The site on this target, a TerB family tellurite resistance protein from Mucilaginibacter, poses a mixed chemical problem. Its helices expose aromatic and aliphatic side chains among lysines, arginines and glutamates, so a binder has to cover a greasy surface while accommodating the charges around it.

The target sequence: MQATTSISARSLQYYIIARRWLSDLEFFKIETSFLQRLLDKHIAGLQDMNHIHQLIAAGKALKHLQDIEVEELLTRQVRLLELMSEDIIPEDTDALASTQIKLANFMANLTREFRQVKQDLFNLVLDTAQVNNNITT

The starting design, a 90-residue minibinder: MSDYNIEDFDFDDPNAGKMDILDAVARAMASYEAQGLSDLEILKAILSVGKNNPELGELLGDAVEEFGMDFDEDEEAQRVLDEHRRKYSQ

Here is the predicted structure of the unmutated complex.
């Protein structure tokens, strides 16, 4: 009937955390697409070479954060945990442990880098508006 | 979690700063756009949460103006932005 709790507490914890990471990646992809277009919008109106260079660097950082390898690894991990929870494959939490650790490191680094890129981008966008206002007329 | 609604953010959180609010606006705008909402629908959704808070209303207006992609081409969205600015940033 219900097979969702047939796995160990540790495998369930891996699953819950991995599902959270999968959701985070979905948001990162949506946000990255939006932020790239936001960056392109503001670059077009810019005259300050320092701000142009900083926005280009932010755009490269955003593009780098779109790491398809992490997404594939995380998707595979979630699928394995789901199959184990449904008794389709035997539970083997130890086999998943090294991948879980690798994903934890990737997601922590990605989250930190994405937060920094967003903060830099928002500051640059607000600073560019001030610089353009100073040029008035 | 494939959706983000601007109302999911706790604007009354005493630990939330301006960058947290800007992040929430950008996330909501990106999510609404991915969901297929029009520029006008997005603008109204974001601005509505600041109705009773003048400081928040002003920040939200600044954010949607700077983060908006095609609002310049939408005369109705521009009129809504202009009315919001008269209301909150005199």
């Amino acid at each position: 009937m219900q097979a969702t709790t047939s796995i160990s507490a540790r495998s369930l914890q891996y699953y819950i955390i991995a599902r959270r990471w999968l959701s985070d990646l979905e948001f990162f992809k949506i946000e990255t697409s939006f932020l790239q277009r936001l960056l392109d919008k503001h670059i077009a109106g810019l005259q300050d070479m320092n701000h142009i260079h900083q926005l280009i660097a932010a755009g490269k950082a955003l593009k780098h954060l779109q790491d398809i390898e992490v997404e594939e690894l995380l998707t595979r991990q979630v699928r394995l945990l789901e199959l184990m929870s449904e008794d389709i494959i035997p539970e083997d939490t130890d086999a998943l442990a090294s991948t879980q650790i690798k994903l934890a490191n990737f997601m922590a680094n990605l989250t930190r880098e994405f937060r920094q890129v967003k903060q830099d981008l928002f500051n640059l966008v607000l600073d560019t508006a001030q610089v353009n206002n100073n040029i008035t007329t | 979690m494939s959706d983000y609604n601007i109302e999911d953010f706790d604007f009354d959180d005493p630990n939330a700063g301006k960058m947290d609010i800007l992040d929430a606006v950008a996330r909501a705008m990106a999510s609404y756009e991915a969901q297929g909402l029009s520029d006008l629908e997005i603008l109204k959704a974001i601005l509505s949460v600041g109705k009773n808070n003048p400081e928040l209303g002003e920040l939200l207006g600044d954010a949607v103006e700077e983060f908006g992609m095609d609002f310049d081409e939408d005369e109705e969205a521009q009129r809504v932005l202009d009315e919001h600015r008269r209301k909150y940033s005199q």

The binder's helix 1 lies along target F27, F34 and F122, while helix 3 and the loop after it reach target L38, K41 and H42. Substitutions are always in the binder, and target residues are marked as such. Every structure and outcome here reflects a computer model's picture of the interface, with nothing measured in a lab.

## Positions 26, 30 and 67

What does A26D+A30L+F67Y do to the starting design? It is predicted to impair binding severely, and the model cannot place the binder reliably. Originally, A26 rests against target F122, A30 against target F34, and F67 against target L38 and F122. Adding a charge, bulk and a hydroxyl to these nonpolar contacts offers several possible causes, which this design cannot separate.

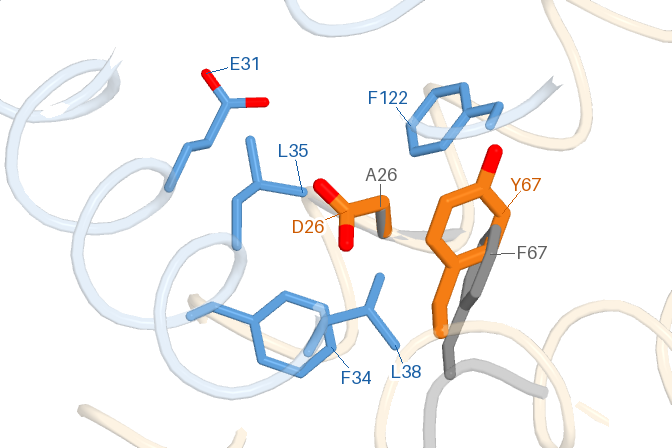
F67Y and A26D laid onto the earlier pose near target F34, L38 and F122, with old side chains gray, new ones orange and target residues blue. These views use one predicted model apiece and draw its polar contacts as dashes; the text counts only contacts that most of the models share.

## The N-terminal loop

How does D3I fare? It is expected to be a stronger binder, and becomes the running best. Neither aspartate nor isoleucine keeps a steady hold on the target, but neighboring S2 gains a hydrogen bond to target S23 and a contact with target F27. The benefit may be indirect, coming from how the loop settles.

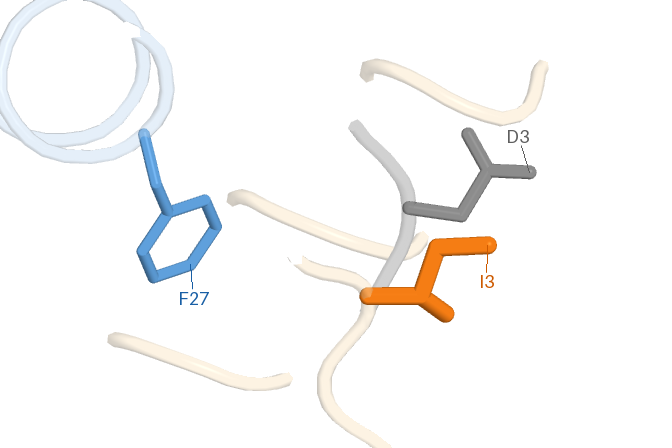
D3I near target F27.

## Along helix 1

What about D20E+L22A+S31I? Predicted binding is essentially unchanged, so the running best stays. D20's salt bridge to target R115 gives way to a glancing contact with target Q119. A22 keeps leucine's contact with target F122 but no longer reaches target L126, and I31 meets target F27 as serine does. Small gains elsewhere, such as binder A30 against target I30, may offset the losses.

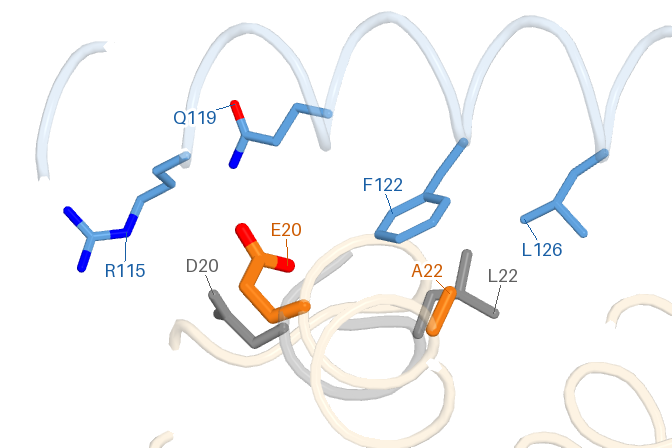
L22A and D20E with target R115, Q119, F122 and L126.

## Tyrosine at 33

Is E33Y a useful exchange? It is predicted to improve binding, and joins D3I in the running best. The glutamate forms a salt bridge with target R37, whereas tyrosine lies against target F34. An exposed ion pair competes with water, so covering an aromatic ring is plausibly worth more here.

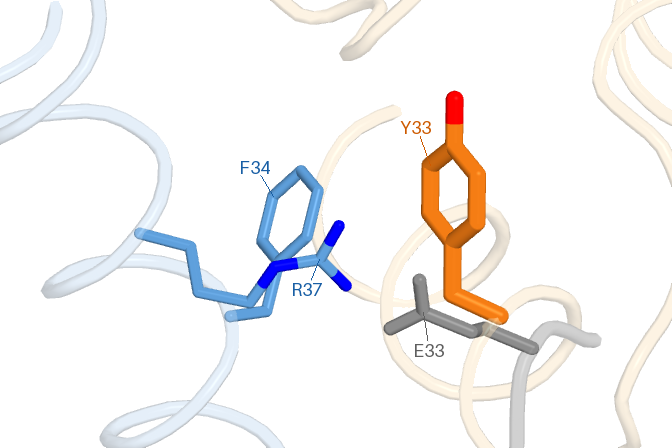
E33Y with target F34 and R37.

## Tryptophan at 30

What happens with A30W? The substitution is computed to be highly unfavorable, leaving no trustworthy model of the complex. Alanine's methyl group sits against target F34, and the likely explanation is that an indole ring cannot fit where the helices come so close.

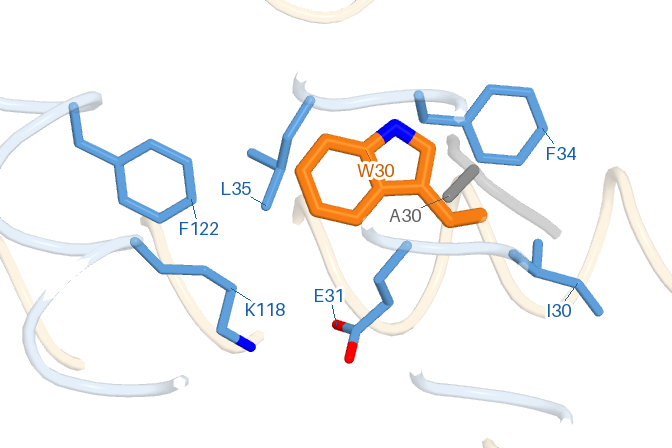
A30W among target I30, E31, F34 and F122.

## Positions 2, 34 and 66

Does S2Q+A34E+E66T change the prediction? Hardly, and it is not kept. Position 2 only grazes target S23 and F27 either way, while binder E34 makes fuller contact with target I30 than alanine does. At the end of helix 3, T66 retains the backbone hydrogen bond to target H42 but loses the one to target K41. Its side chain meets target V125 and L126, where glutamate's meets target H42, L126 and A129.

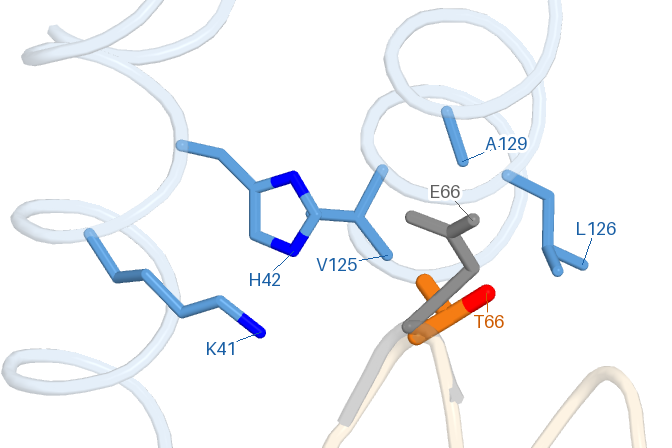
E66T with target K41, H42, V125, L126 and A129.

## Positions 22, 67 and 68

How does L22E+F67M+G68R compare? It is expected to be a far weaker binder, with no dependable placement on the target. In the running best, L22 touches target F122 and L126, F67 touches target L38 and F122, and G68's backbone hydrogen-bonds to target K41. A carboxylate on a greasy patch, a lost ring or an arginine beside a lysine could each be responsible.

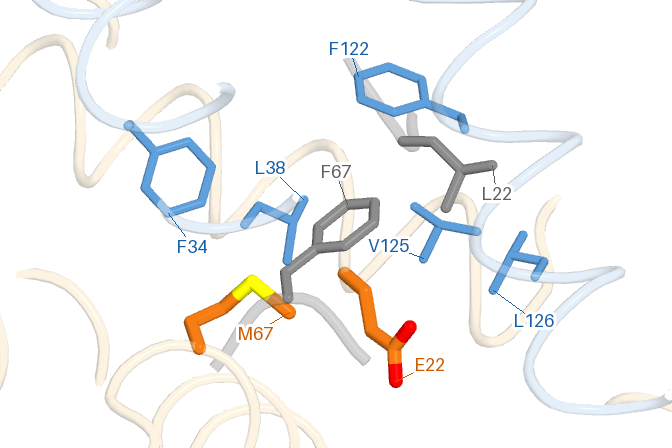
F67M and L22E laid onto the earlier pose near target L38, F122 and L126.

## Phenylalanine at 29

What does M29F bring? It is computed to be roughly neutral and is set aside. Both side chains lie against target F34. Binder A30 gains contact with target I30, and binder F67 with target F34, but these additions do not translate into a better prediction.

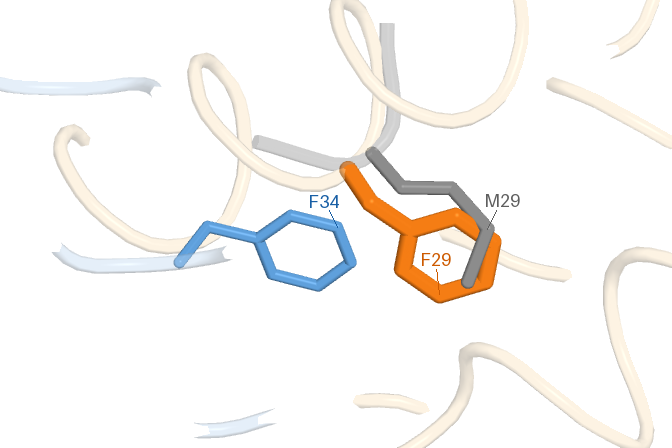
M29F beside target F34.

## Valine at 30

And A30V? It is predicted to impair binding drastically, and the binder's position becomes uncertain. Valine adds just two methyl groups to the alanine facing target F34. Together with the tryptophan result, this suggests very little spare room, although valine's poorer fit to helical backbones may also contribute.

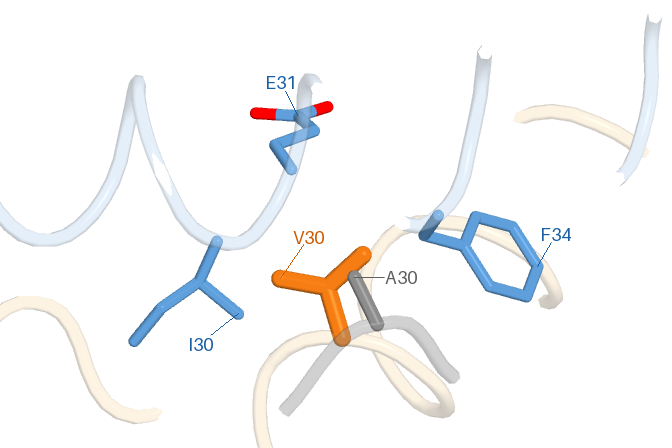
A30V with target I30, E31 and F34.

## Tyrosine at 23

Where does D23Y lead? To a design expected to be a much weaker binder, for which no convincing arrangement emerges. D23 sits near the like charge of target E31, but also forms salt bridges with target R115 and K118. Tyrosine removes the attraction along with the repulsion, and its ring may be too large for the space.

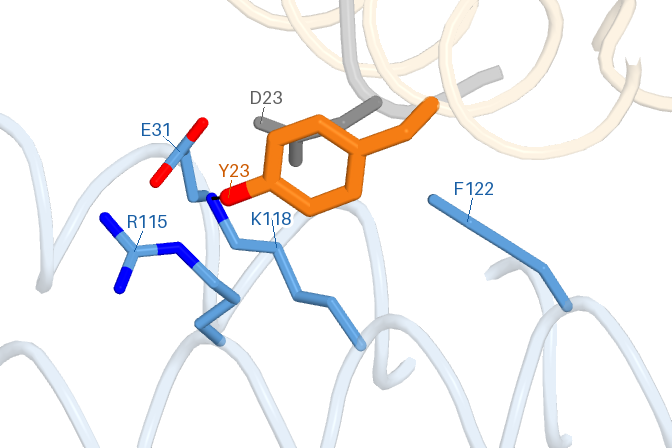
D23Y with target E31, R115, K118 and F122.

## Leucine at 20

What is the effect of D20L? It is computed to be unfavorable. The salt bridge to target R115 disappears, leucine finds no lasting partner, and the binder shifts. Binder N15 and K18 now reach target L126, while Y4, A26 and A30 lose target F27, F122 and F34, respectively. The earlier design containing D20E also gives up that bridge at no net cost, so a polar side chain may matter more than the particular pairing.

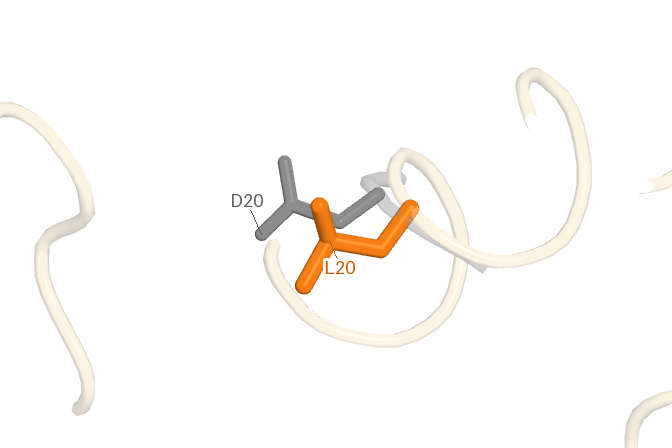
D20L, with the old binder laid onto the new pose and no target residue close enough to draw.

## Valine at 66

Does E66V make a difference? Predicted binding stays about level, and the running best stands. Like threonine, valine keeps the backbone hydrogen bond to target H42, drops the one to target K41, and settles against target V125 and L126. The glutamate's charge appears dispensable.

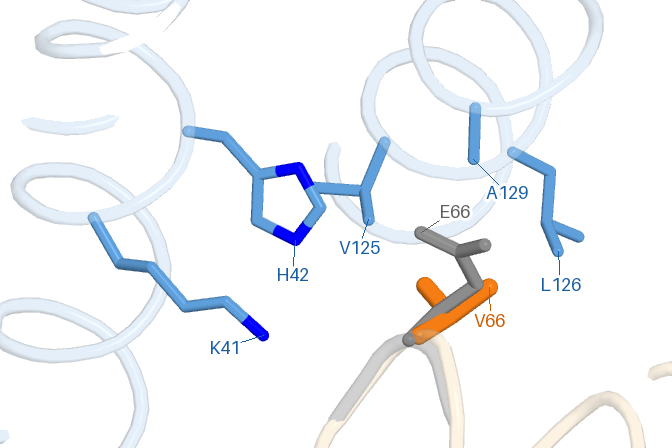
E66V with target K41, H42, V125, L126 and A129.

## Glutamate at 23

How is D23E received? It is predicted to impair binding heavily. Glutamate preserves the salt bridges to target R115 and K118, is no longer close to target E31, and adds contact with target F122. Binder E65 even gains a backbone hydrogen bond to target K41. These contacts do not explain the result, but they show that the same charge is not enough.

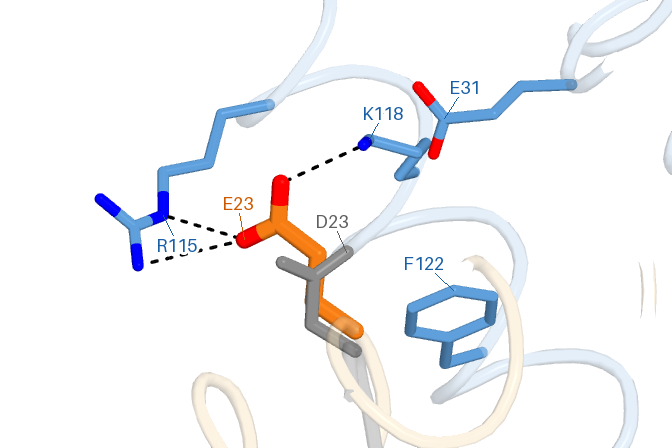
D23E with target E31, R115, K118 and F122.

## Tryptophan at 27

What comes of R27W? This design is expected to be a far weaker binder. Arginine lies against target F27, near the like charge of target K118. Tryptophan removes that repulsion and spreads across target F27, F28 and E31. The contacts again give no clear reason for the outcome, though a rigid ring may fit less easily than a flexible chain.

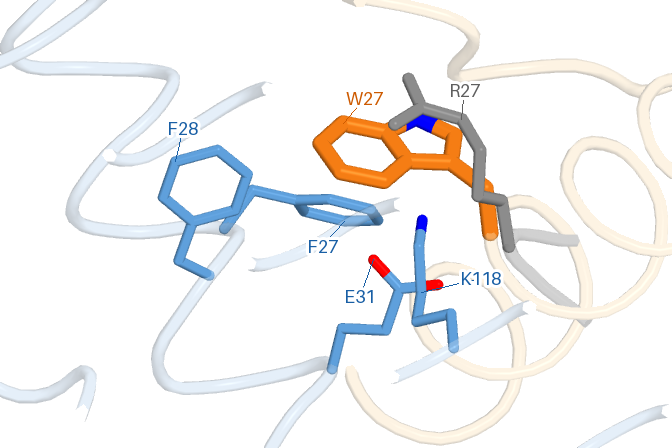
R27W with target F27, F28, E31 and K118.

## Positions 29, 66 and 69

How does M29F+E66I+M69L turn out? The combination is computed to be favorable, and all three substitutions enter the running best. F29 stays against target F34. I66 trades glutamate's contacts for target V125 and L126, keeping the backbone hydrogen bond to target H42. In the following loop, L69 covers target F34, R37 and L38 as methionine does.

Binder A30 and F67 gain the same contacts seen with M29F alone, which is neutral. A snugger hydrophobic fit overall is plausible, but no single substitution can take the credit.

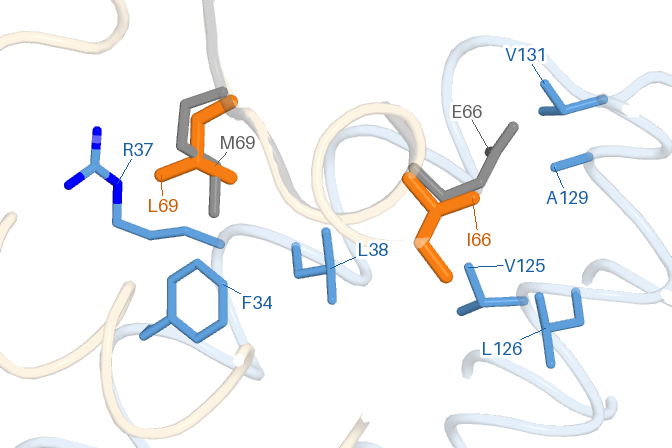
E66I and M69L with target F34, R37, L38, V125 and L126.

## Asparagine at 22

What follows from L22N? It is predicted to impair binding. Leucine spans target F122 and L126, whereas asparagine only brushes the phenylalanine. Since alanine is tolerated here in an earlier combination, the trouble may be a polar amide on a nonpolar patch more than lost reach.

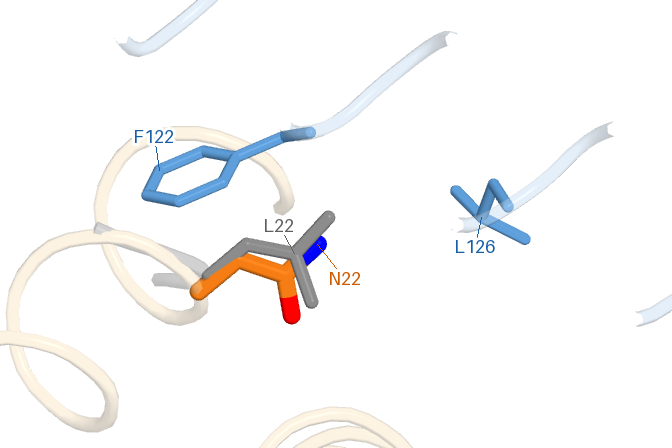
L22N with target F122 and L126.

## Serine at 23

How about D23S? It is expected to be a weaker binder. The salt bridge to target K118 becomes a hydrogen bond, and contact with target F122 is lost. Relief from target E31's charge and a renewed bridge between binder D20 and target R115 do not compensate. With tyrosine and glutamate also unfavorable, the position seems to need both aspartate's charge and its short length.

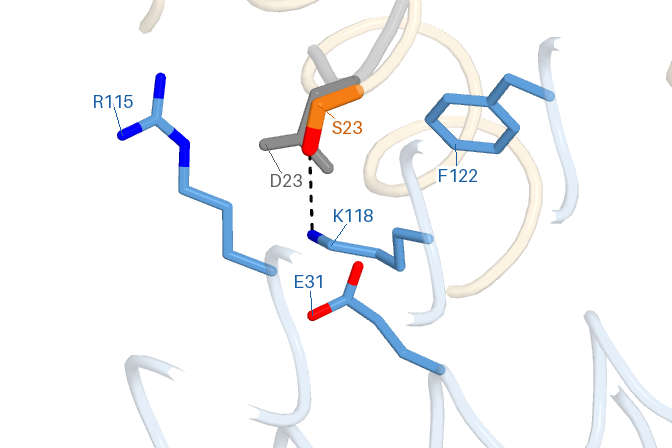
D23S with target E31, R115, K118 and F122.

## Tryptophan at 68

Does G68W matter? It is computed to have little effect and is not adopted. Either residue hydrogen-bonds to target K41 through its backbone, and the indole finds no partner on the target, which probably explains why so large a change passes unnoticed.

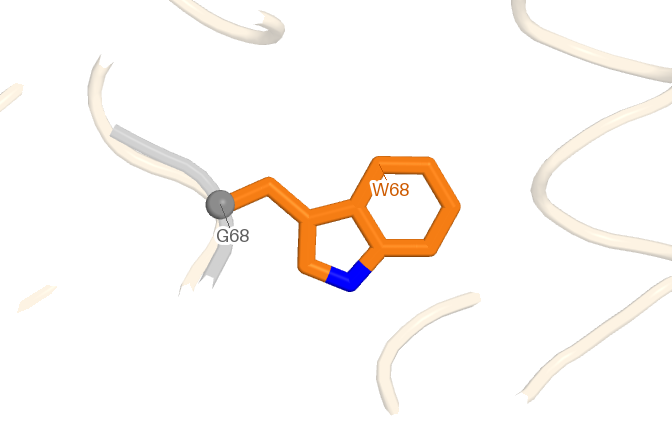
G68W, with no target residue close enough to draw.

## Positions 27, 58 and 62

What does R27K+E58A+D62A do? Expected binding is much the same, so the running best is retained. Lysine keeps arginine's contact with target F27 and adds target E31. On helix 3, position 58 stays clear of the target, while A62 newly touches target I135. Binder L22 loses target F122, so gains and losses may cancel.

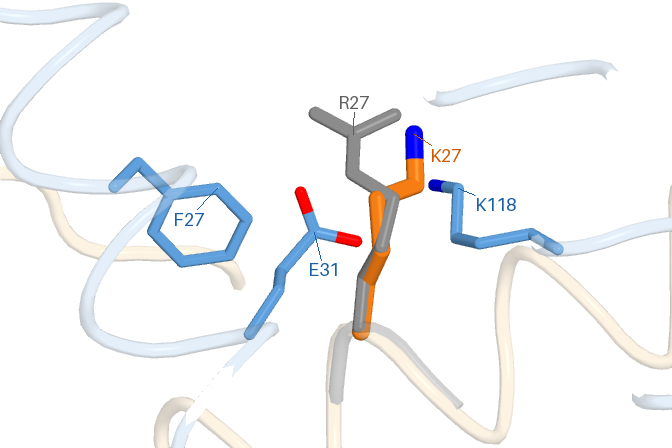
R27K with target F27, E31 and K118.

## What the predictions favor

The best design overall carries D3I+M29F+E33Y+E66I+M69L. It is expected to be a far stronger binder than the start, and its interface is modelled with confidence.

Its sequence: MSIYNIEDFDFDDPNAGKMDILDAVARAFASYYAQGLSDLEILKAILSVGKNNPELGELLGDAVEIFGLDFDEDEEAQRVLDEHRRKYSQ

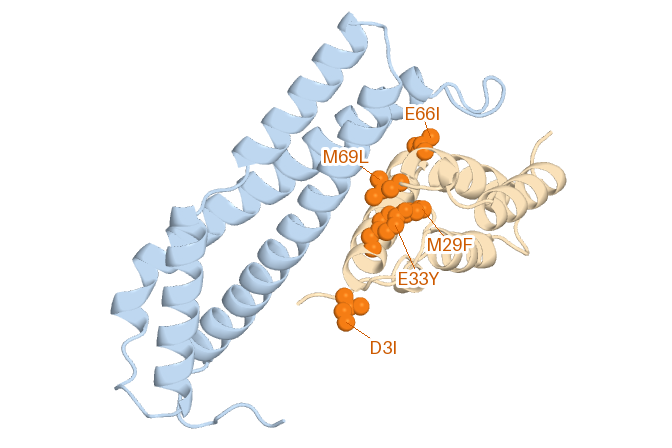
The final complex, with the target pale blue, the binder pale orange and side chains that differ from the start as orange spheres.

The predictions favor hydrophobic coverage of two target phenylalanines. Binder F29, A30, Y33 and L69 surround target F34, while M19, L22 and A26 gather at target F122, and F67 bridges both. Tyrosine is preferred to glutamate at 33, and position 22 does best when nonpolar. The evidence for keeping A26 and F67 is less direct, since they change only in combinations.

Two binder positions look especially strict: alanine at 30, where even valine is highly unfavorable, and aspartate at 23, paired with target K118. Position 20 appears to prefer an acidic side chain to leucine, and position 27 a flexible basic one to tryptophan.

The edges allow more freedom. Isoleucine at 3 is favored, apparently by helping the loop meet target S23 and F27. Position 66 accepts branched side chains against target V125 and L126, and position 68 works through its backbone. Avoid bulk at 23, 27 and 30 and polar groups at 22, and be wary of choosing a side chain just because it touches more of the target.